Minibinder mutations against an Austropuccinia psidii protein

The binder covers a nonpolar patch of strands, loops and helix, bordered by charged side chains, on the integrase zinc-binding domain-containing protein of Austropuccinia psidii MF-1. All structures and binding effects here are predicted by computation, and none has been measured.

Target sequence: MHKKLWQDPQYRSILQELGKGKSVQYYSLDTSSQLLLFKDQVVVPNDPTIQLSILQKRHDSPLAGNPGQEKTLKLVKRDFHWSGMTQFIKDYVSSC

Starting binder: MSLRRVRALAELFGAFFPDDPVILRVIREVERPEVPDPRIERRVRELADEFEKEYGERVLRAAQ

Backbone model:
């Protein structure tokens, strides 16, 4: 996970600044787990396989009950952040 | 660490390590119906610490 974030030039720059102790607006680094956070959301690497796995758990989980587009988006956005997330989730739910 | 953060962490790392028994255990413990309960919160924190230890070791080895 950490290496995949370092492969993206945008996240690499953010991680470098945070590692120096500098502020980056909305971003923080959890040093114990090496997670990158955007506000209160865990930043997910820009890898569709990983993003799809998270989305499948939030949409297809027995506890979730296969919600529609808006509920799925809300459940995922509550805890996760990635570039293009809104459109990615809409595309996934429409293909069900 | 909050219960929501532990759940998000377990789901994210489960995407990287789908058959890891420690991660699967954390996911099952976090999926229980929640009532604010200090014993449940302490248990979840213990599992989250165990998960971060296991994950951190694997990341360090993979990075070498």
């Amino acid at each position: 996970m950490h290496k995949k974030l370092w492969q993206d030039p945008q996240y690499r720059s953010i991680l470098q600044e945070l590692g120096k102790g500098k502020s980056v607006q909305y971003y923080s680094l959890d040093t114990s787990s090496q997670l990158l956070l955007f506000k209160d959301q865990v930043v997910v690497p820009n890898d569709p396989t990983i993003q799809l796995s998270i989305l499948q758990k939030r949409h297809d989980s027995p506890l979730a009950g296969n919600p529609g587009q808006e509920k799925t988006l809300k459940l995922v956005k509550r805890d996760f952040h990635w570039s293009g997330m809104t459109q990615f989730i809409k595309d996934y739910v429409s293909s069900c | 660490m909050s219960l929501r953060r532990v759940r998000a962490l377990a789901e994210l790392f489960g995407a990287f390590f789908p058959d890891d028994p420690v991660i699967l255990r954390v996911i099952r413990e976090v999926e229980r119906p929640e009532v604010p309960d200090p014993r449940i919160e302490r248990r979840v924190r213990e599992l989250a610490d165990e998960f971060e230890k296991e994950y951190g070791e694997r990341v360090l080895r993979a990075a070498q």

The binder has three helices. On the first, Ala8, Leu9, Leu12, Phe13, Ala15 and Phe16 cover the patch, while Arg4, Arg5 and Glu11 form salt bridges with target Asp79, Asp40 and Arg58, respectively. Each mutant is made from the working design, the best binder so far.

Glutamine in place of Arg4, tyrosine in place of Ala15 and glutamine in place of Ala62 are together computed to be unfavorable. Arg4's charge, which paired with target Asp79, is gone, and a bulky ring replaces the methyl against target Ile50. Either could matter, but the mutant cannot be placed reliably.

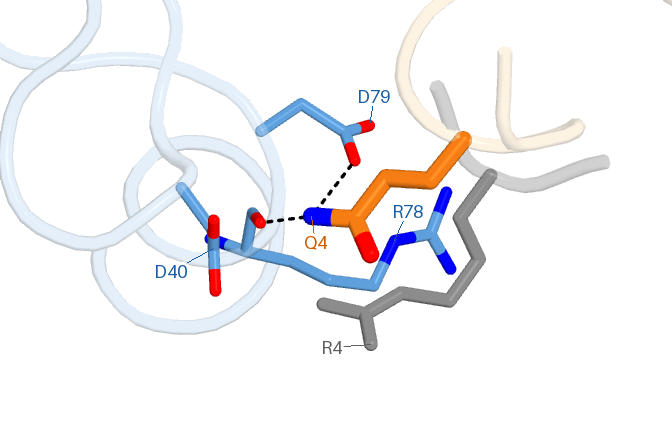
Glutamine (orange) in place of Arg4 (gray), with target Asp40, Arg78 and Asp79 (blue). In every panel, a dashed line is a polar contact in that particular model; the text follows the consensus of the predictions, so the two can differ.

Glycine in place of Ala48 is expected to help, and it joins the working design. Neither residue at this third-helix position keeps contact with the target, so the contacts do not explain the gain.

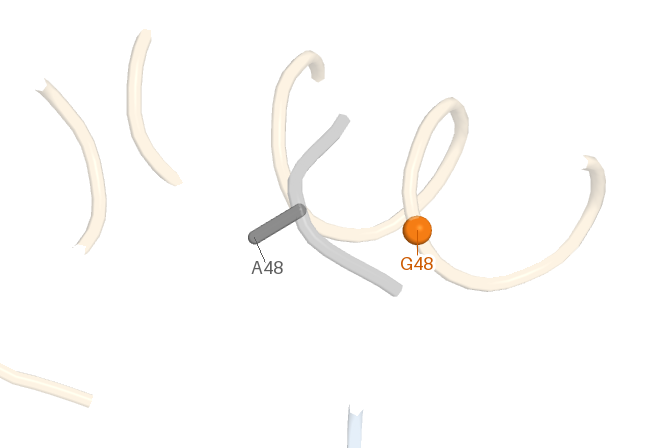
Glycine in place of Ala48, with no target residue nearby.

With proline in place of Gly56, predicted binding is weaker. The glycine only grazes target Gln34, and the mutant's placement is uncertain. Proline lacks a backbone hydrogen-bond donor and may distort the third helix.

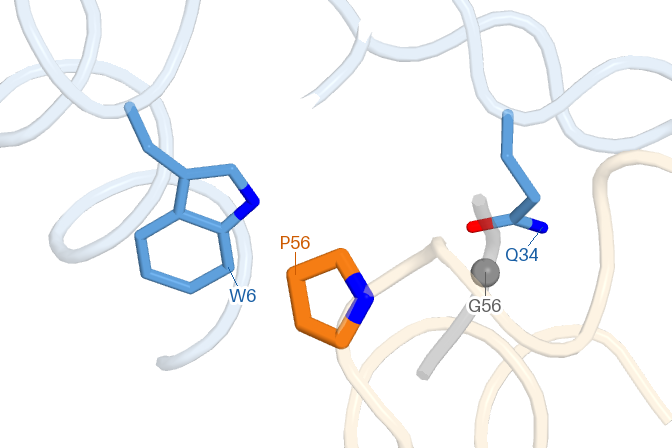
Proline in place of Gly56, overlaid on the earlier pose beside target Trp6 and Gln34.

Threonine in place of Arg5 is computed to be strongly unfavorable. In the working design, the arginine pairs with target Asp30 and Asp40. No dependable pose emerges for the mutant, plausibly because short, neutral threonine can replace neither salt bridge.

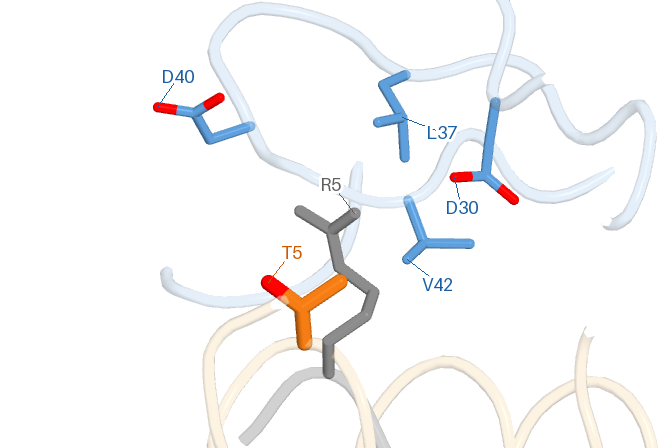
Threonine in place of Arg5, with target Asp30, Leu37 and Asp40.

Tryptophan in place of Arg61 is expected to hurt. This third-helix arginine has no lasting target partner and the mutant's position is unresolved, leaving the cause unclear.

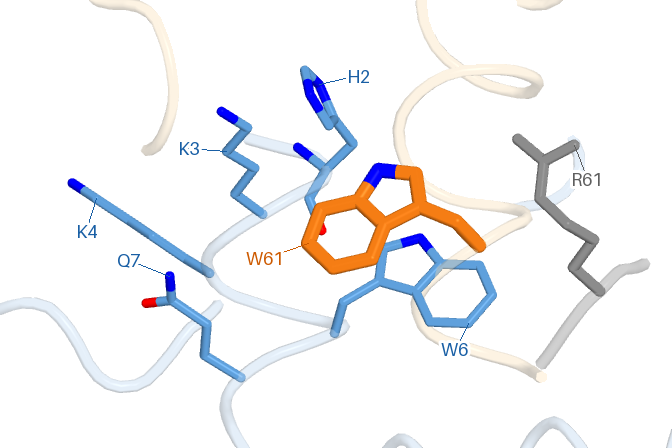
Tryptophan in place of Arg61, overlaid on the earlier pose near target Lys4 and Trp6.

Alanine in place of Pro33 gives stronger predicted binding and is kept. The second-helix proline brushed target Leu63, whereas alanine has no steady partner. The binder shifts: its Glu34 now rests on that leucine, and its Ala63 forms a backbone hydrogen bond with target Leu5. These gains may outweigh Arg5 losing target Asp40 and Leu9 leaving target Leu35.

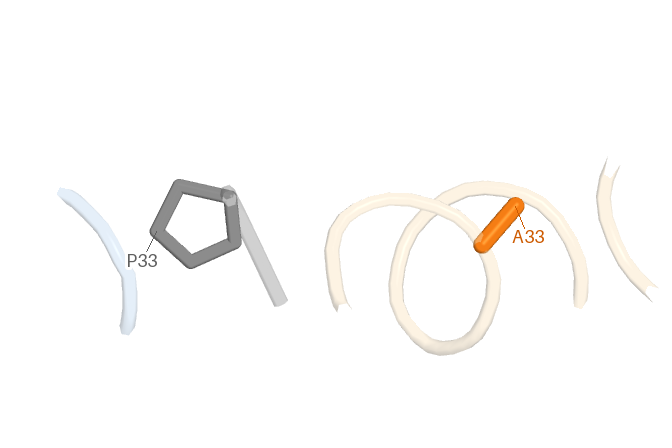
Alanine in place of Pro33, with no target residue nearby.

Alanine in place of Leu9, lysine in place of Leu12 and aspartate in place of Glu52 make predicted binding much weaker. The leucines covered target Val42 and Val44, and Glu52 lay against target Ser32 and Ser33. In a different pose, the alanine has no partner, the lysine meets target Gln16, and the aspartate moves to target Lys4 through Gln7. Lost nonpolar packing is a likely cause, though no mutation is isolated.

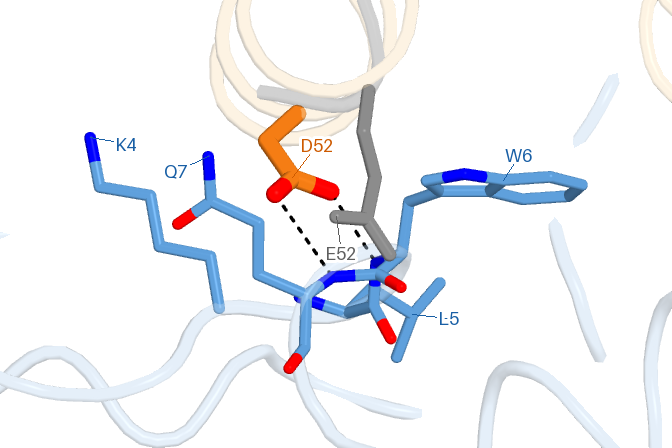
Aspartate in place of Glu52, with target Lys4 through Gln7.

Valine in place of Phe13, leucine in place of Lys53 and isoleucine in place of Ala62 are expected to hurt. Position 13 loses target Leu35, position 53 stops brushing target Ser32, and the shifted binder's Leu9 leaves target Val42. New contacts, including the isoleucine against target Trp6, apparently do not compensate.

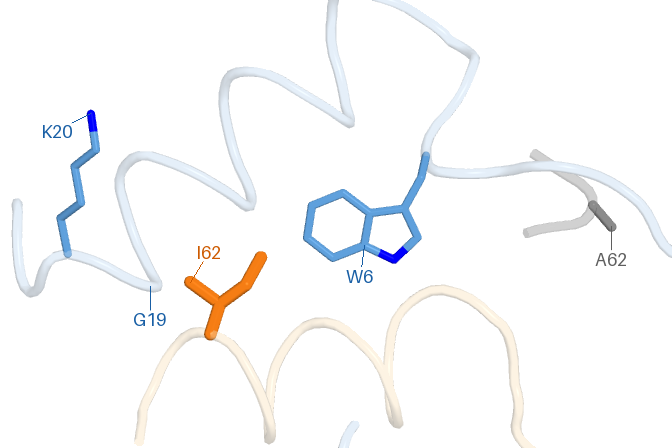
Isoleucine in place of Ala62, with target Trp6, Gly19 and Lys20.

Alanine in place of Leu60 is computed to be unfavorable. The leucine reaches from the third helix to target Gln34 and Leu35, and a methyl group seems too short to do so. The binder shifts and loses its backbone hydrogen bond to target Leu5.

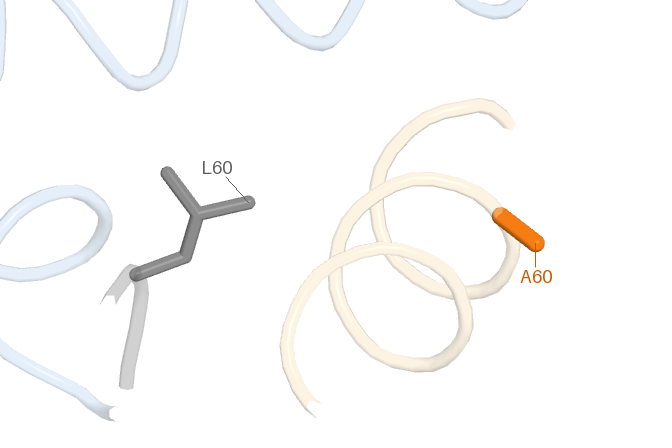
Alanine in place of Leu60, with no target residue nearby.

Isoleucine in place of Leu9 leaves predicted binding essentially unchanged, so leucine stays. As the pose shifts, the side chain trades target Val42 for target Ser33 and Leu35. An equally large nonpolar residue appears to serve about as well.

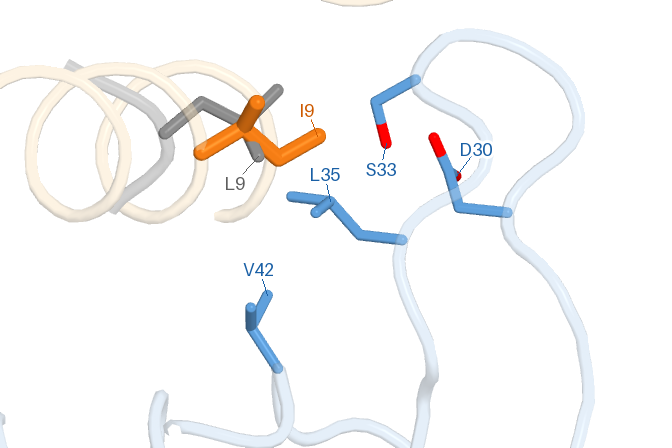
Isoleucine in place of Leu9, with target Ser33, Leu35 and Val42.

With serine in place of Arg32, histidine in place of Tyr55 and arginine in place of Gln64, predicted binding is weaker. Position 32 still has no partner, the histidine grazes target Trp6, and position 64 loses faint contact with target Lys3 and Lys4. The binder shifts, taking its Glu34 off target Leu63, but no single cause stands out.

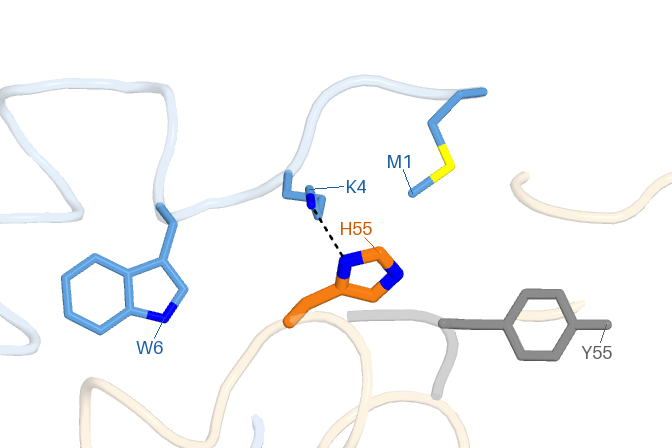
Histidine in place of Tyr55, with target Met1, Lys4 and Trp6.

Glutamine in place of the binder's Met1 is computed to be favorable and is carried forward. The methionine had no stable contact, while glutamine's amide hydrogen-bonds to target Ser32, perhaps tethering the binder's tip to this polar loop. Binder Asp49 also bonds to that serine and Arg5 settles against target Leu37, although some other contacts lapse.

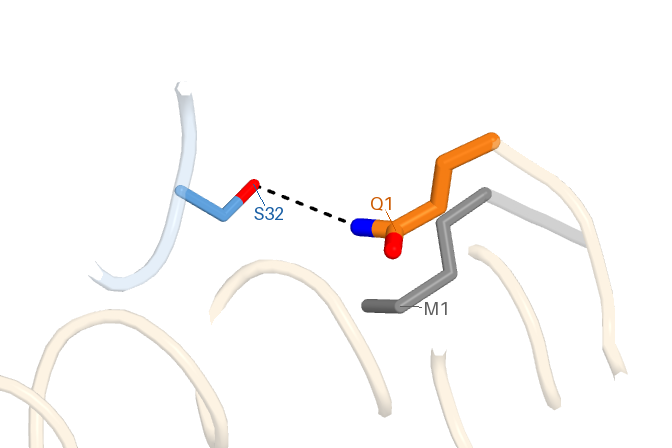
Glutamine in place of Met1, with target Ser32.

Lysine in place of Leu60 is expected to hurt. The leucine now lies against target Trp6, Gln34 and Leu35, whereas lysine holds none of them and the binder shifts. A charged tip probably suits this largely nonpolar spot poorly.

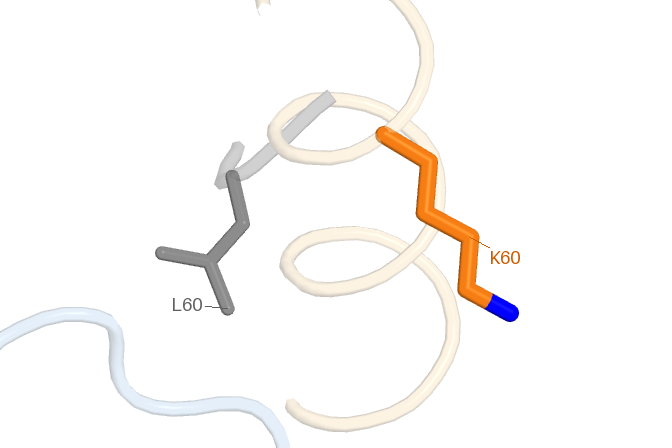
Lysine in place of Leu60, with no target residue nearby.

Proline in place of Gly56, on this working design, is computed to be unfavorable. A light touch on target Ser33 disappears, and binder Asp49 and Glu52 both leave target Ser32, consistent with a disturbed third helix.

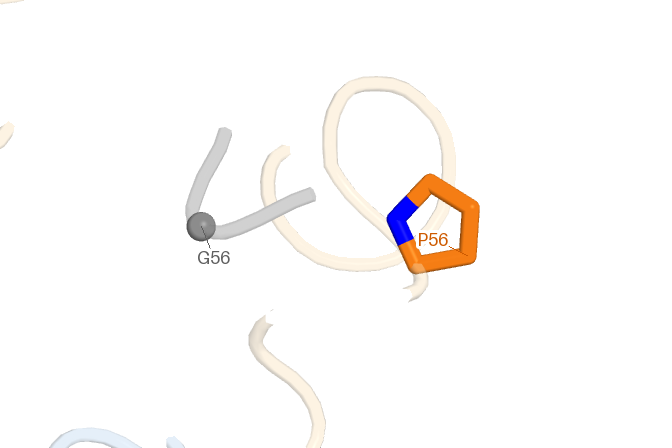
Proline in place of Gly56, with no target residue nearby.

With valine in place of Ala15, predicted binding is far weaker. Valine keeps target Ile50 and adds target Ser53, but the binder shifts, pulling Phe16 off target Pro45 and Leu60 off target Leu35. The site may be too tight for a branched side chain, and valine also favors helices less than alanine does.

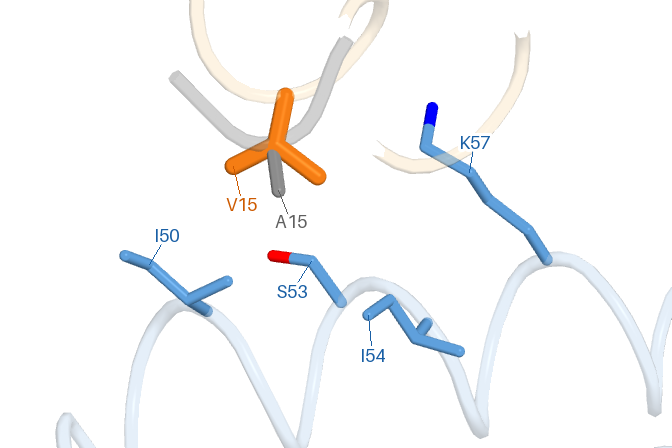
Valine in place of Ala15, with target Ile50, Ser53, Ile54 and Lys57.

Alanine in place of Leu60, now alongside binder Gln1, is expected to hurt. Packing with target Trp6, Gln34 and Leu35 vanishes without a change of pose, suggesting that the leucine side chain itself matters.

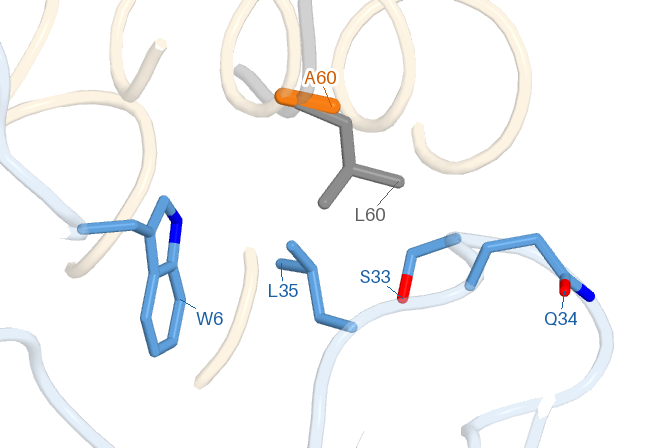
Alanine in place of Leu60, with target Trp6, Gln34 and Leu35.

Methionine in place of Leu24, isoleucine in place of Glu52 and arginine in place of Lys53 give stronger predicted binding, and all enter the working design. Position 24 remains without a partner, and position 53 still skims target Ser32. Isoleucine keeps the packing against target Ser32 and Ser33 while removing a negative charge near target Asp30. That relief may outweigh binder Asp49's lost hydrogen bond, but the credit belongs to the set.

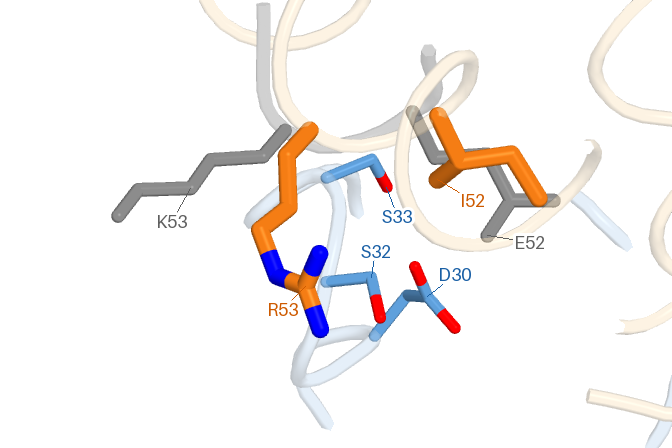
Isoleucine in place of Glu52 and arginine in place of Lys53, with target Asp30, Ser32 and Ser33.

Proline in place of Gly56, on the updated design, is computed to be strongly unfavorable. Its glancing contact moves from target Ser33 to target Lys3, and the shifted binder loses a hydrogen bond between Gln1 and target Asp30. Helix distortion is again the likely reason.

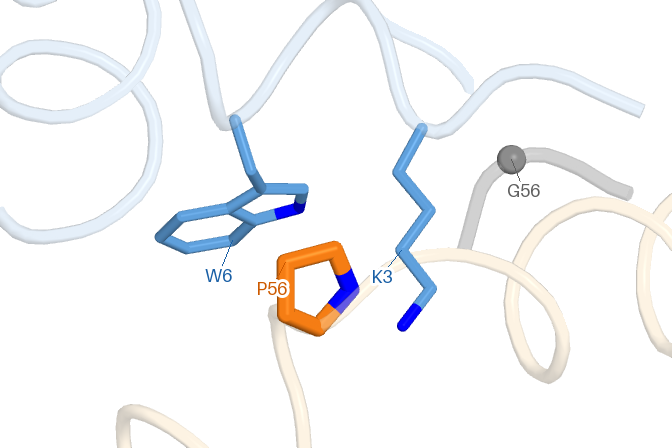
Proline in place of Gly56, with target Lys3 and Trp6.

The best design carries Gln1, Met24, Ala33, Gly48, Ile52 and Arg53. Its predicted binding is far stronger than the starting binder's, and its interface is modelled with confidence.

Final binder: QSLRRVRALAELFGAFFPDDPVIMRVIREVERAEVPDPRIERRVRELGDEFIREYGERVLRAAQ

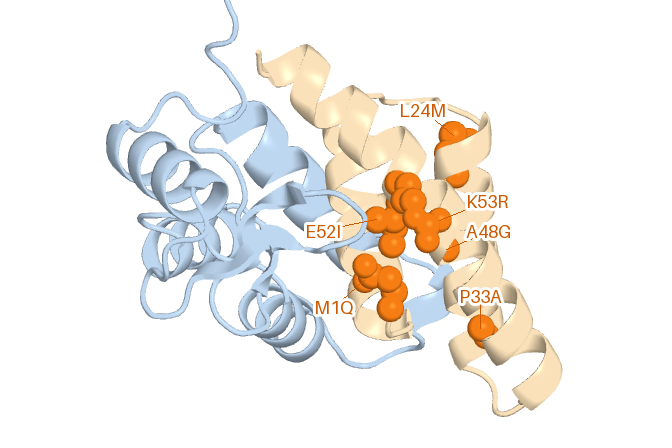
The final complex, with the target pale blue, the binder pale orange and the mutated side chains as orange spheres.

The predictions favor a first helix with a nonpolar face: Ala8 on target Phe80, Leu9 on target Val42, Phe13 on target Leu35, a small Ala15 on target Ile50, and Phe16 among target Leu5, Pro45 and Ile50. Around it they favor complementary polar groups, with Arg5 pairing with target Asp30 and Asp40, Arg4 with target Asp79, Glu11 with target Arg58, and Gln1 hydrogen-bonding to target Asp30 and Ser32. The roles of Ala8, Glu11 and Phe16 rest on modelled contacts alone.

On the third helix, the predictions favor leucine at position 60 against target Gln34 and Leu35 and, less certainly, an uncharged residue at 52. They disfavor proline at 56, valine at 15, threonine at 5, alanine or lysine at 60, and combinations that strip large nonpolar side chains from the first helix.